Side-chain swaps in an antibody Fv modelled against a cytochrome C biogenesis protein

The surface covered by the antibody consisted of two helical stretches and their adjoining loops on a cytochrome C biogenesis protein from an unclassified Picosynechococcus. It mixed small and aliphatic side chains with polar and charged ones. All structures and binding outcomes described here were predicted, with no affinity measurements behind them.

Target sequence: MVENQAIAVVTTTETLAEAQRIAEALVAEKLIACAQIKPIDSIYRWQGEVQNSSEFQIVCKTIASNYQAIEAAIVANHSYELPEIYGIALTHGYEPYLNWIAANSNNVPSGKDAETEGRGDRE

Starting Fv: VH: QVQLVQSGAEVKKPGASVKVSCKVSGYSLSDLIVHWVRQAPGKGLEWMGGFLSRISYTIYAQKFQGRVTMTEDTSTDTAYMELSSLRSEDTAVYYCATTKGYRILNLKIDPWGRGTLVTVSS VL: QSALTQPPSASGSPGQSVTISCTGTSSDVGSSDAVSWYQQHPGKAPKLMIYEVSKRASGVPDRFSGSKSGNTASLTVSGLQAEDEADYYCSSVRIVTPEIVFGTGTKVTVL

Here is the predicted structure of the unmutated complex.
Amino acid sequence: MVENQAIAVVTTTETLAEAQRIAEALVAEKLIACAQIKPIDSIYRWQGEVQNSSEFQIVCKTIASNYQAIEAAIVANHSYELPEIYGIALTHGYEPYLNWIAANSNNVPSGKDAETEGRGDRE
Amino acid sequence: QVQLVQSGAEVKKPGASVKVSCKVSGYSLSDLIVHWVRQAPGKGLEWMGGFLSRISYTIYAQKFQGRVTMTEDTSTDTAYMELSSLRSEDTAVYYCATTKGYRILNLKIDPWGRGTLVTVSS
Amino acid sequence: QSALTQPPSASGSPGQSVTISCTGTSSDVGSSDAVSWYQQHPGKAPKLMIYEVSKRASGVPDRFSGSKSGNTASLTVSGLQAEDEADYYCSSVRIVTPEIVFGTGTKVTVL
């Protein structure tokens, strides 16, 4: 996979509030460019029984190099015993949109950079 | 109710390691997150990391990454924190504390152990 | 990793109210409803007082209340009593890092 390959990272939460909290943090820290949240019905086997659950899917648009940081953040903040988390390569896309994803997925710790710039970094 | 019993005070020399234990009772360890928080004398609280027992998943605070190891023994319901390459500034009370459930970044942290004093001196 | 900023001390007379601020950033207090407050008496372990910004822990009297606006959380202790003299720590999370962060602590004195 190309280092700056645009990808979608998918996860699923029990509640809208959980999905919003995770997505908002990832966007604010520029780990992802944007996220779409949608209600879903999930059908799956768990502990020998077929389950039918209402959930919320988060689809995060980002670059491949951010995947591990995004996964760590999702796991740390996820209420499920076994959270669903995976990435999908965007093999084709509208080039201006793919460029926008890369431009807005430049995770730099905002507190440190803002502090340094505010204190007169003269480079 | 969750009850936490920590190991006793320790005196260490710089460069050594310390391993603090925290025995959990009154609740299944596999349904807890065990946090380790330290407090230097006269200083504030400092989170070191959290261990999600169900899947043995650990998040270490960045400051301690590479020096801290958190482990658990489910057969004895005991959590452990090991801090290596000790320095005098590692002198502190080390607390274990718990949160119910599977979300490590859940700040309903209750109860707390009594703490274990670790003194690092030459 | 920066601690959340709290005033080093606050004081009030019995029966009065004291409000303690806890200021973080958009990356922690500003982005999260995971804000807790802990009380610590000398030589004792911290005790959870408030979680999820404003929810009281079991057994905590209703004179303890919490709130949040922007990047600042607040703990208010009304009807101040002698036993409220302690250190108070706020805590929040940095979801992205990820990690838990504590405030610098506030010593409350009852005059």

Residues were numbered sequentially along each chain, rather than by an antibody convention. Each mutant was made from, and compared with, the best design up to that point, called the parent.

The swap of heavy-chain Arg103 to Lys, in CDR-H3, was predicted to be beneficial. Arginine had rested against target Asn77 and His78, close to the like charge of target Arg21. Lysine kept both the contacts and the nearby charge, so the reason for the gain was not evident, although its smaller tip may have fitted more easily. This mutant became the parent.

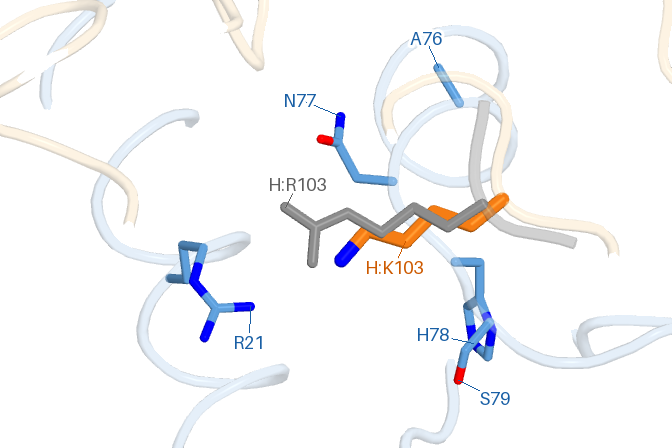
Heavy-chain Arg103 to Lys, with the old side chain in gray, the new one in orange and target residues, including Arg21, Asn77 and His78, in blue. Each close-up shows one of several predicted models, with close polar atoms joined by dashes; some don't hold up in repeat predictions, and the text doesn't count them.

With heavy-chain Ile59 to Leu, in CDR-H2, computed binding went down. Isoleucine had sat against target Ala76, which leucine only grazed. Heavy-chain Leu105 also lost contact with target Asn77, and a new hydrogen bond from heavy-chain Tyr102 to target Glu81 did not compensate. Since the two isomers are similarly hydrophobic, the position of the branch probably mattered for covering so small a partner. Ile59 was retained.

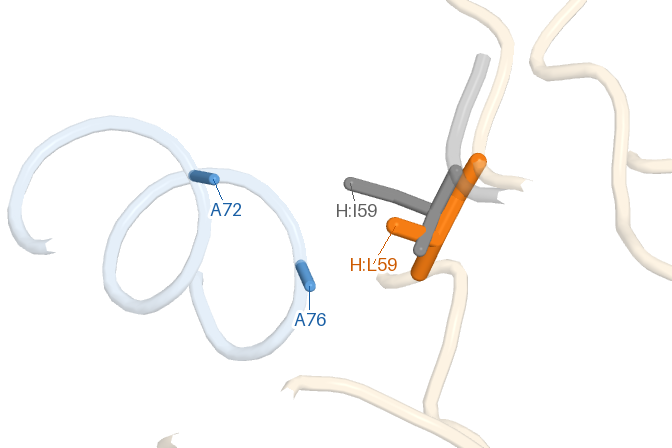
Heavy-chain Ile59 to Leu beside target Ala72 and Ala76.

Heavy-chain Lys103 to Ser was expected to hurt considerably. Lysine had reached target Asn77 and His78, whereas the serine mutant could not be placed reliably on the target. Removing the positive charge near target Arg21 was thus no remedy. Arginine and lysine both offer length and charge, and either property may have been what serine lacked. The parent kept Lys103.

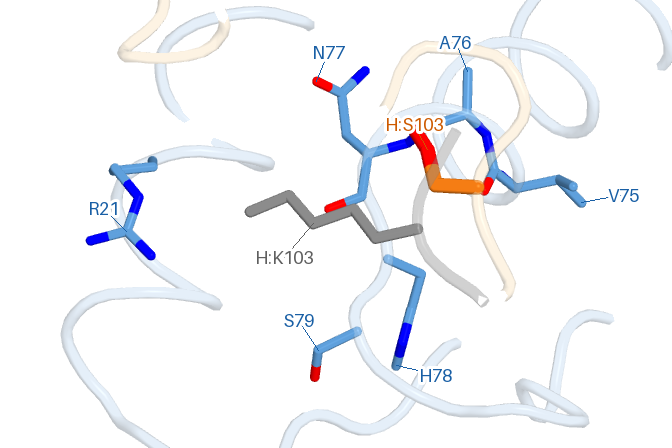
Heavy-chain Lys103 to Ser, shown with target Arg21 and the stretch from Val75 to Ser79.

For heavy-chain Tyr102 to Thr, in CDR-H3, the modelled interface deteriorated. The tyrosine had lain against target Tyr80 and Glu81. Threonine still met Glu81 and hydrogen-bonded to the backbone of target Ser79, but it gave up Tyr80, and heavy-chain Leu105 parted from target Asn77. A broad ring apparently served this loop better than a small hydrogen-bonding group, and Tyr102 stayed.

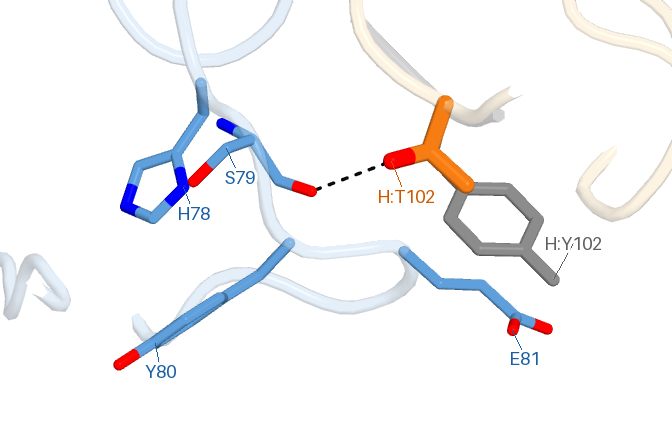
Heavy-chain Tyr102 to Thr next to target His78, Ser79, Tyr80 and Glu81.

A mutant combining heavy-chain Tyr57 to Leu with light-chain Val96 to Thr and Thr97 to Ile was predicted to be strongly deleterious. In the parent, Tyr57 of CDR-H2 covered target Val75. In CDR-L3, Val96 nestled among target Ala25, Leu26, Glu29 and Leu31, while Thr97 brushed target Lys112. The mutant had no dependable binding geometry. A hydroxyl in valine's largely nonpolar niche was one plausible cost, but the effects could not be separated, and all three swaps were dropped.

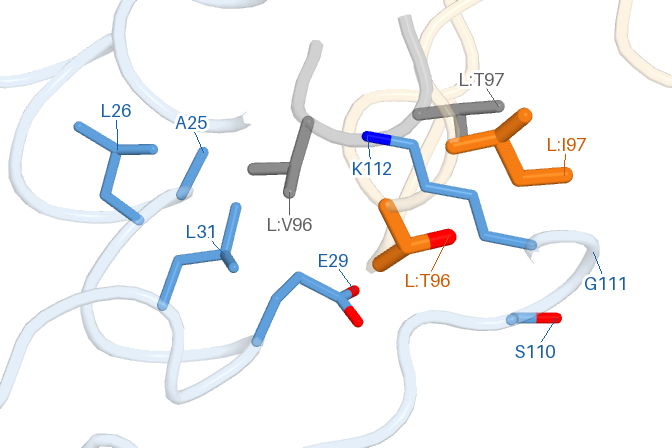
Light-chain Val96 to Thr and Thr97 to Ile, laid onto the parent's pose, near target Ala25, Leu26, Glu29, Leu31 and Lys112.

Pairing heavy-chain Tyr57 to Trp with light-chain Ile95 to Phe sent computed binding sharply down. Tyr57 had contacted target Val75, and Ile95, in CDR-L3, had fitted against target Arg21, Ala25 and Asn77, with its backbone hydrogen-bonded to Asn77. The mutant's position on the target was uncertain. Both swaps added bulk, and either might have crowded the helices. The parent was unchanged.

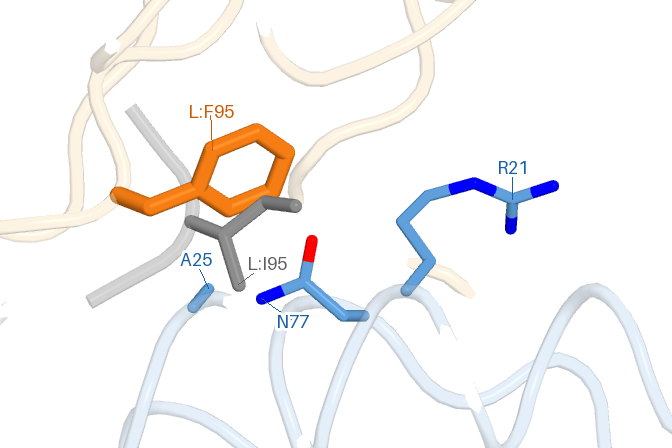
Light-chain Ile95 to Phe, superimposed on the parent's pose, with target Arg21, Ala25 and Asn77.

Heavy-chain Leu52 to Lys together with light-chain Thr97 to Ala was expected to help. Leu52, in CDR-H2, had only skimmed target Val75. Lysine lay along target Glu81 and hydrogen-bonded to the backbone of target Tyr80 and Glu81, as suits a long, flexible donor facing an acidic loop. Light-chain position 97 traded a faint contact with target Lys112 for one with Ser110. The pose shifted, and heavy-chain Leu105 left target Asn77. The lysine's bonds were an attractive explanation, though neither swap was tested alone. Both were carried into the new parent.

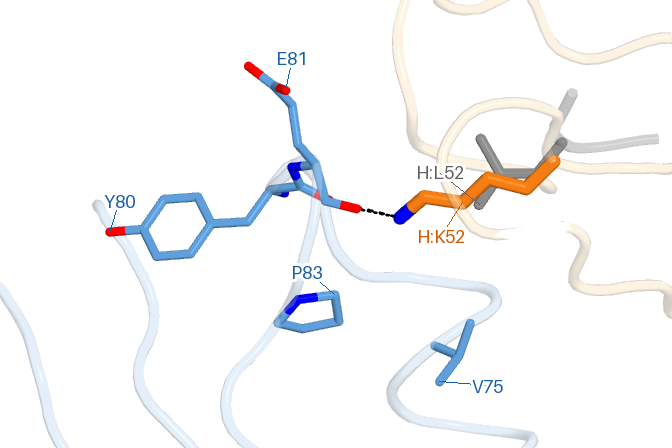
Heavy-chain Leu52 to Lys among target Val75, Tyr80, Glu81 and Pro83.

When heavy-chain Lys52 to Glu was combined with heavy-chain Tyr57 to Lys, the modelled interface deteriorated severely. The parent's lysine had bonded to the backbone of target Tyr80 and Glu81, and its tyrosine had covered target Val75; the mutant found no convincing orientation. Glutamate cannot donate those bonds and could repel Glu81, but loss of the ring may have contributed as well. Neither swap was kept.

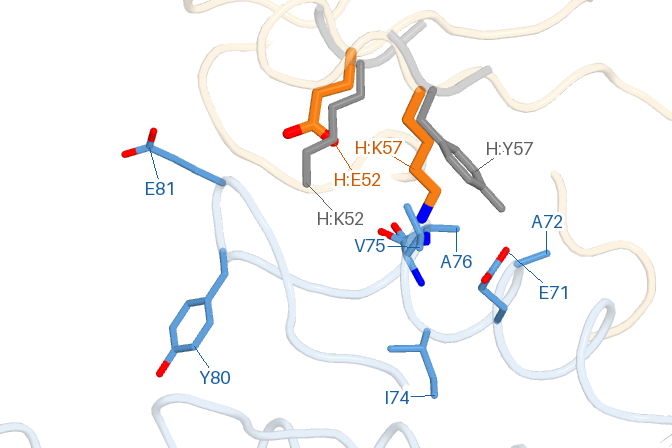
Heavy-chain Lys52 to Glu and Tyr57 to Lys, overlaid on the parent's pose, with target residues including Glu71, Val75, Tyr80 and Glu81.

The pair heavy-chain Tyr57 to Gln and light-chain Arg94 to Tyr was predicted to be highly deleterious. Arg94, in CDR-L3, had been near the like charge of target Arg122, so a neutral residue could have eased repulsion, while glutamine offered less nonpolar surface to target Val75 than Tyr57 had. No trustworthy complex emerged to show what either did, and the parent stood.

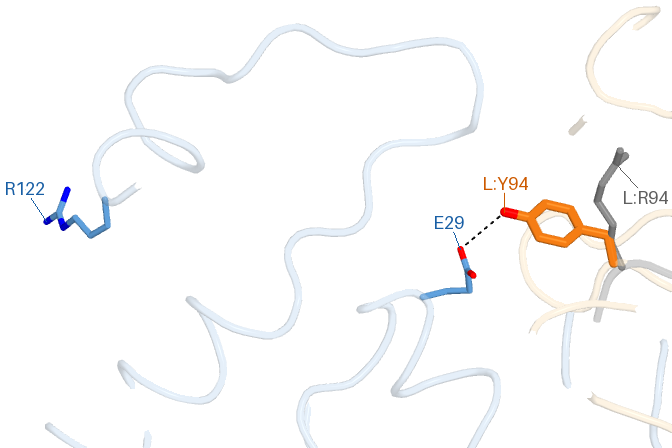
Light-chain Arg94 to Tyr with target Glu29 and Arg122.

Computed binding fell steeply for heavy-chain Tyr57 to Met and Ile59 to Met with light-chain Pro98 to Trp. The original residues had covered one helix of the target: Tyr57 at Val75, Ile59 at Ala76, and Pro98, in CDR-L3, at Ala72, Ala73 and Ala76. The mutant's docking was unresolved. A compact proline suits a flat alanine surface, where tryptophan might not have fitted, but the flexible methionines could also have loosened the packing. The set was discarded.

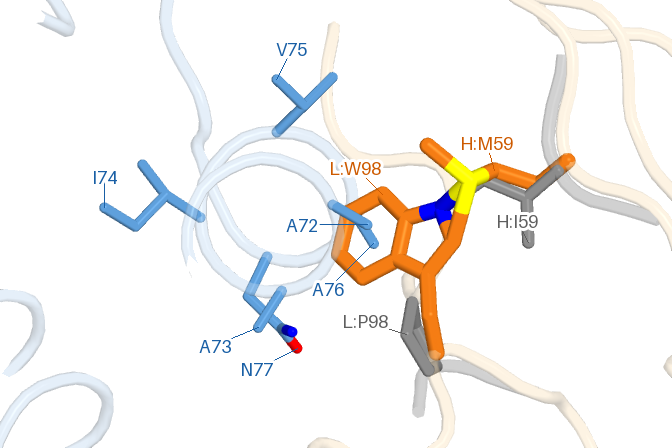
Light-chain Pro98 to Trp and heavy-chain Ile59 to Met, placed on the parent's pose, along the target helix from Ala72 to Asn77.

With heavy-chain Asp31 to Lys (CDR-H1), heavy-chain Asn106 to Asp (CDR-H3) and light-chain Ala34 to Glu (CDR-L1), the modelled interface improved. None of these positions touched the target consistently before or after. Elsewhere on the heavy chain, however, Ile55 now met target Leu82, Tyr57 hydrogen-bonded to target Glu71, and Tyr102 extended to target Ser79. The rearranged charges may have settled the loops indirectly, though no single swap could be credited. The triple mutant became the parent.

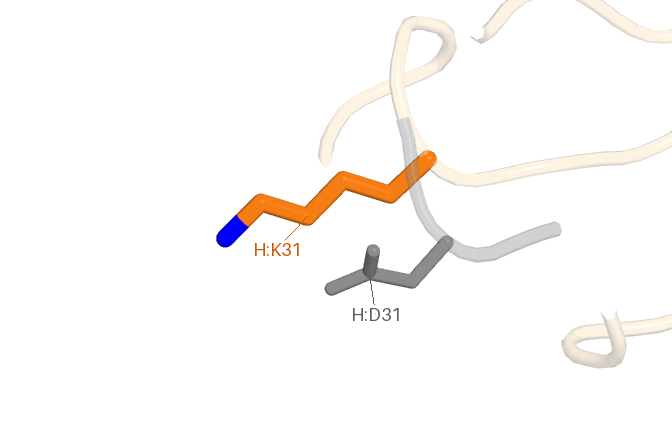
Heavy-chain Asp31 to Lys, with no target residue close enough to be drawn.

Heavy-chain Tyr102 to Asn and Lys103 to Asp, made with light-chain Ile95 to Arg, were expected to hurt greatly. In the parent, Tyr102 and Lys103 together lined target Asn77 through Glu81, and Ile95 lay against target Arg21, Ala25 and Asn77. No arrangement of the mutant was credible. Shortening the heavy-chain pair echoed the earlier threonine and serine losses, and the new arginine might have repelled Arg21, but their shares were unknown. None was adopted.

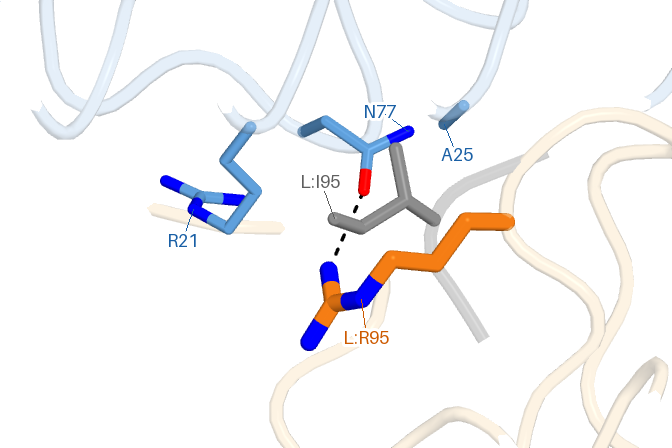
Light-chain Ile95 to Arg beside target Arg21, Ala25 and Asn77.

The single swap of heavy-chain Ile55 to Thr, in CDR-H2, was predicted to be very deleterious. Isoleucine had made a hydrophobic contact with target Leu82, whereas the shorter, polar threonine just reached target Glu81. On the heavy chain, Arg54 no longer packed against Glu81, Tyr57 lost its bond to target Glu71, and Tyr102 withdrew from target Ser79, although Leu105 regained target Asn77. Ile55 seemed to support its neighbours and was retained.

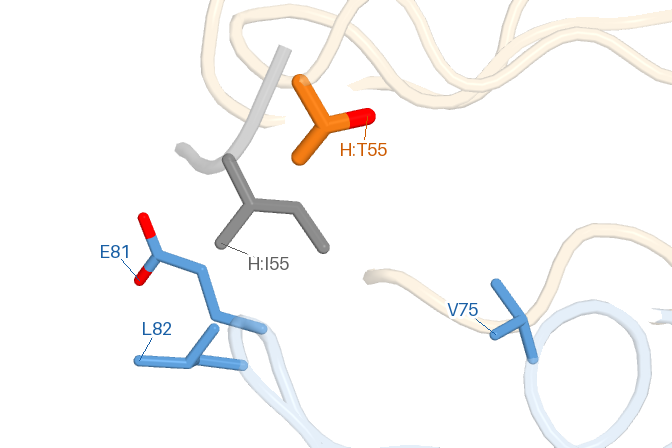
Heavy-chain Ile55 to Thr near target Val75, Glu81 and Leu82.

For heavy-chain Ile55 to Val, computed binding went far down. Valine made only glancing contact with target Glu81 and Leu82, and the links from heavy-chain Tyr57 to target Glu71 and from heavy-chain Tyr102 to target Ser79 again disappeared. Because valine is nonpolar, the result suggested that threonine's polarity was not the whole problem and that isoleucine's extra carbon was needed to reach Leu82. Ile55 remained.

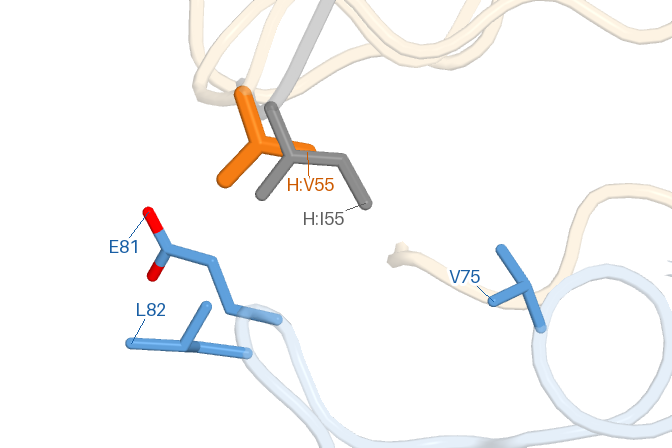
Heavy-chain Ile55 to Val near target Val75, Glu81 and Leu82.

Combining heavy-chain Tyr57 to Trp with light-chain Ser31 to Gln, in CDR-L1, made the modelled interface deteriorate markedly. Tryptophan covered target Ala72 as well as Val75 but lacked tyrosine's hydrogen bond to target Glu71. Glutamine settled against target Ala25, where serine had only brushed target Arg21. Heavy-chain Leu105 recovered target Asn77, but heavy-chain Ile55 and Tyr102 lost target Leu82 and Ser79, respectively. The added packing apparently did not repay these losses, whichever swap caused them, and the parent was kept.

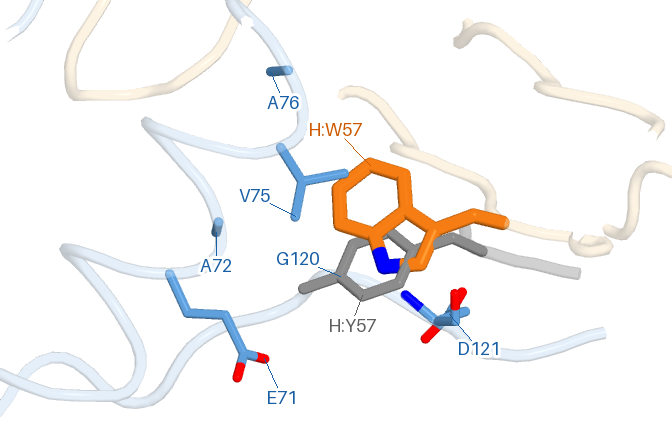
Heavy-chain Tyr57 to Trp with target residues including Glu71, Ala72, Val75 and Ala76.

The best design overall carried heavy-chain Lys31, Lys52, Lys103 and Asp106 with light-chain Glu34 and Ala97. Its predicted binding was far better than that of the starting Fv, and its interface was modelled with moderate confidence.

Final Fv: VH: QVQLVQSGAEVKKPGASVKVSCKVSGYSLSKLIVHWVRQAPGKGLEWMGGFKSRISYTIYAQKFQGRVTMTEDTSTDTAYMELSSLRSEDTAVYYCATTKGYKILDLKIDPWGRGTLVTVSS VL: QSALTQPPSASGSPGQSVTISCTGTSSDVGSSDEVSWYQQHPGKAPKLMIYEVSKRASGVPDRFSGSKSGNTASLTVSGLQAEDEADYYCSSVRIVAPEIVFGTGTKVTVL

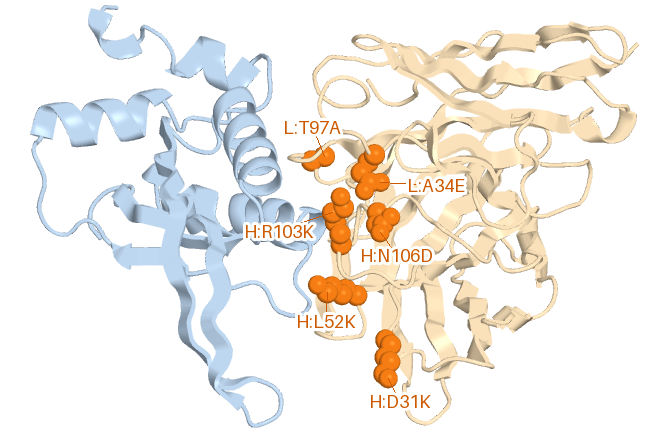
The whole final complex, with the target in pale blue, the Fv in pale orange and side chains that differ from the start as orange spheres.

Taken together, the predictions favored close-fitting nonpolar side chains on the target's helices. Heavy-chain Ile59 and light-chain Pro98 covered the surface around target Ala76, where heavy-chain Ile104 and Leu105 added backbone hydrogen bonds, and light-chain Ile95 and Val96 surrounded target Ala25. Heavy-chain Tyr57 supplied a ring for target Val75 and a hydrogen bond to Glu71. Every mutant replacing it was expected to hurt, although it was never changed alone, a caveat shared by those three light-chain positions.

Along the target's loop, the predictions favored long or broad heavy-chain residues: Lys103 at Asn77 and His78, Tyr102 at Ser79 to Glu81, Lys52 and the salt-bridging Arg54 at Glu81, and Ile55 at Leu82. They argued most directly against shortening heavy-chain positions 55, 102 or 103, or moving the branch at 59, and more tentatively against an acid facing target Glu81 or added bulk against the helices.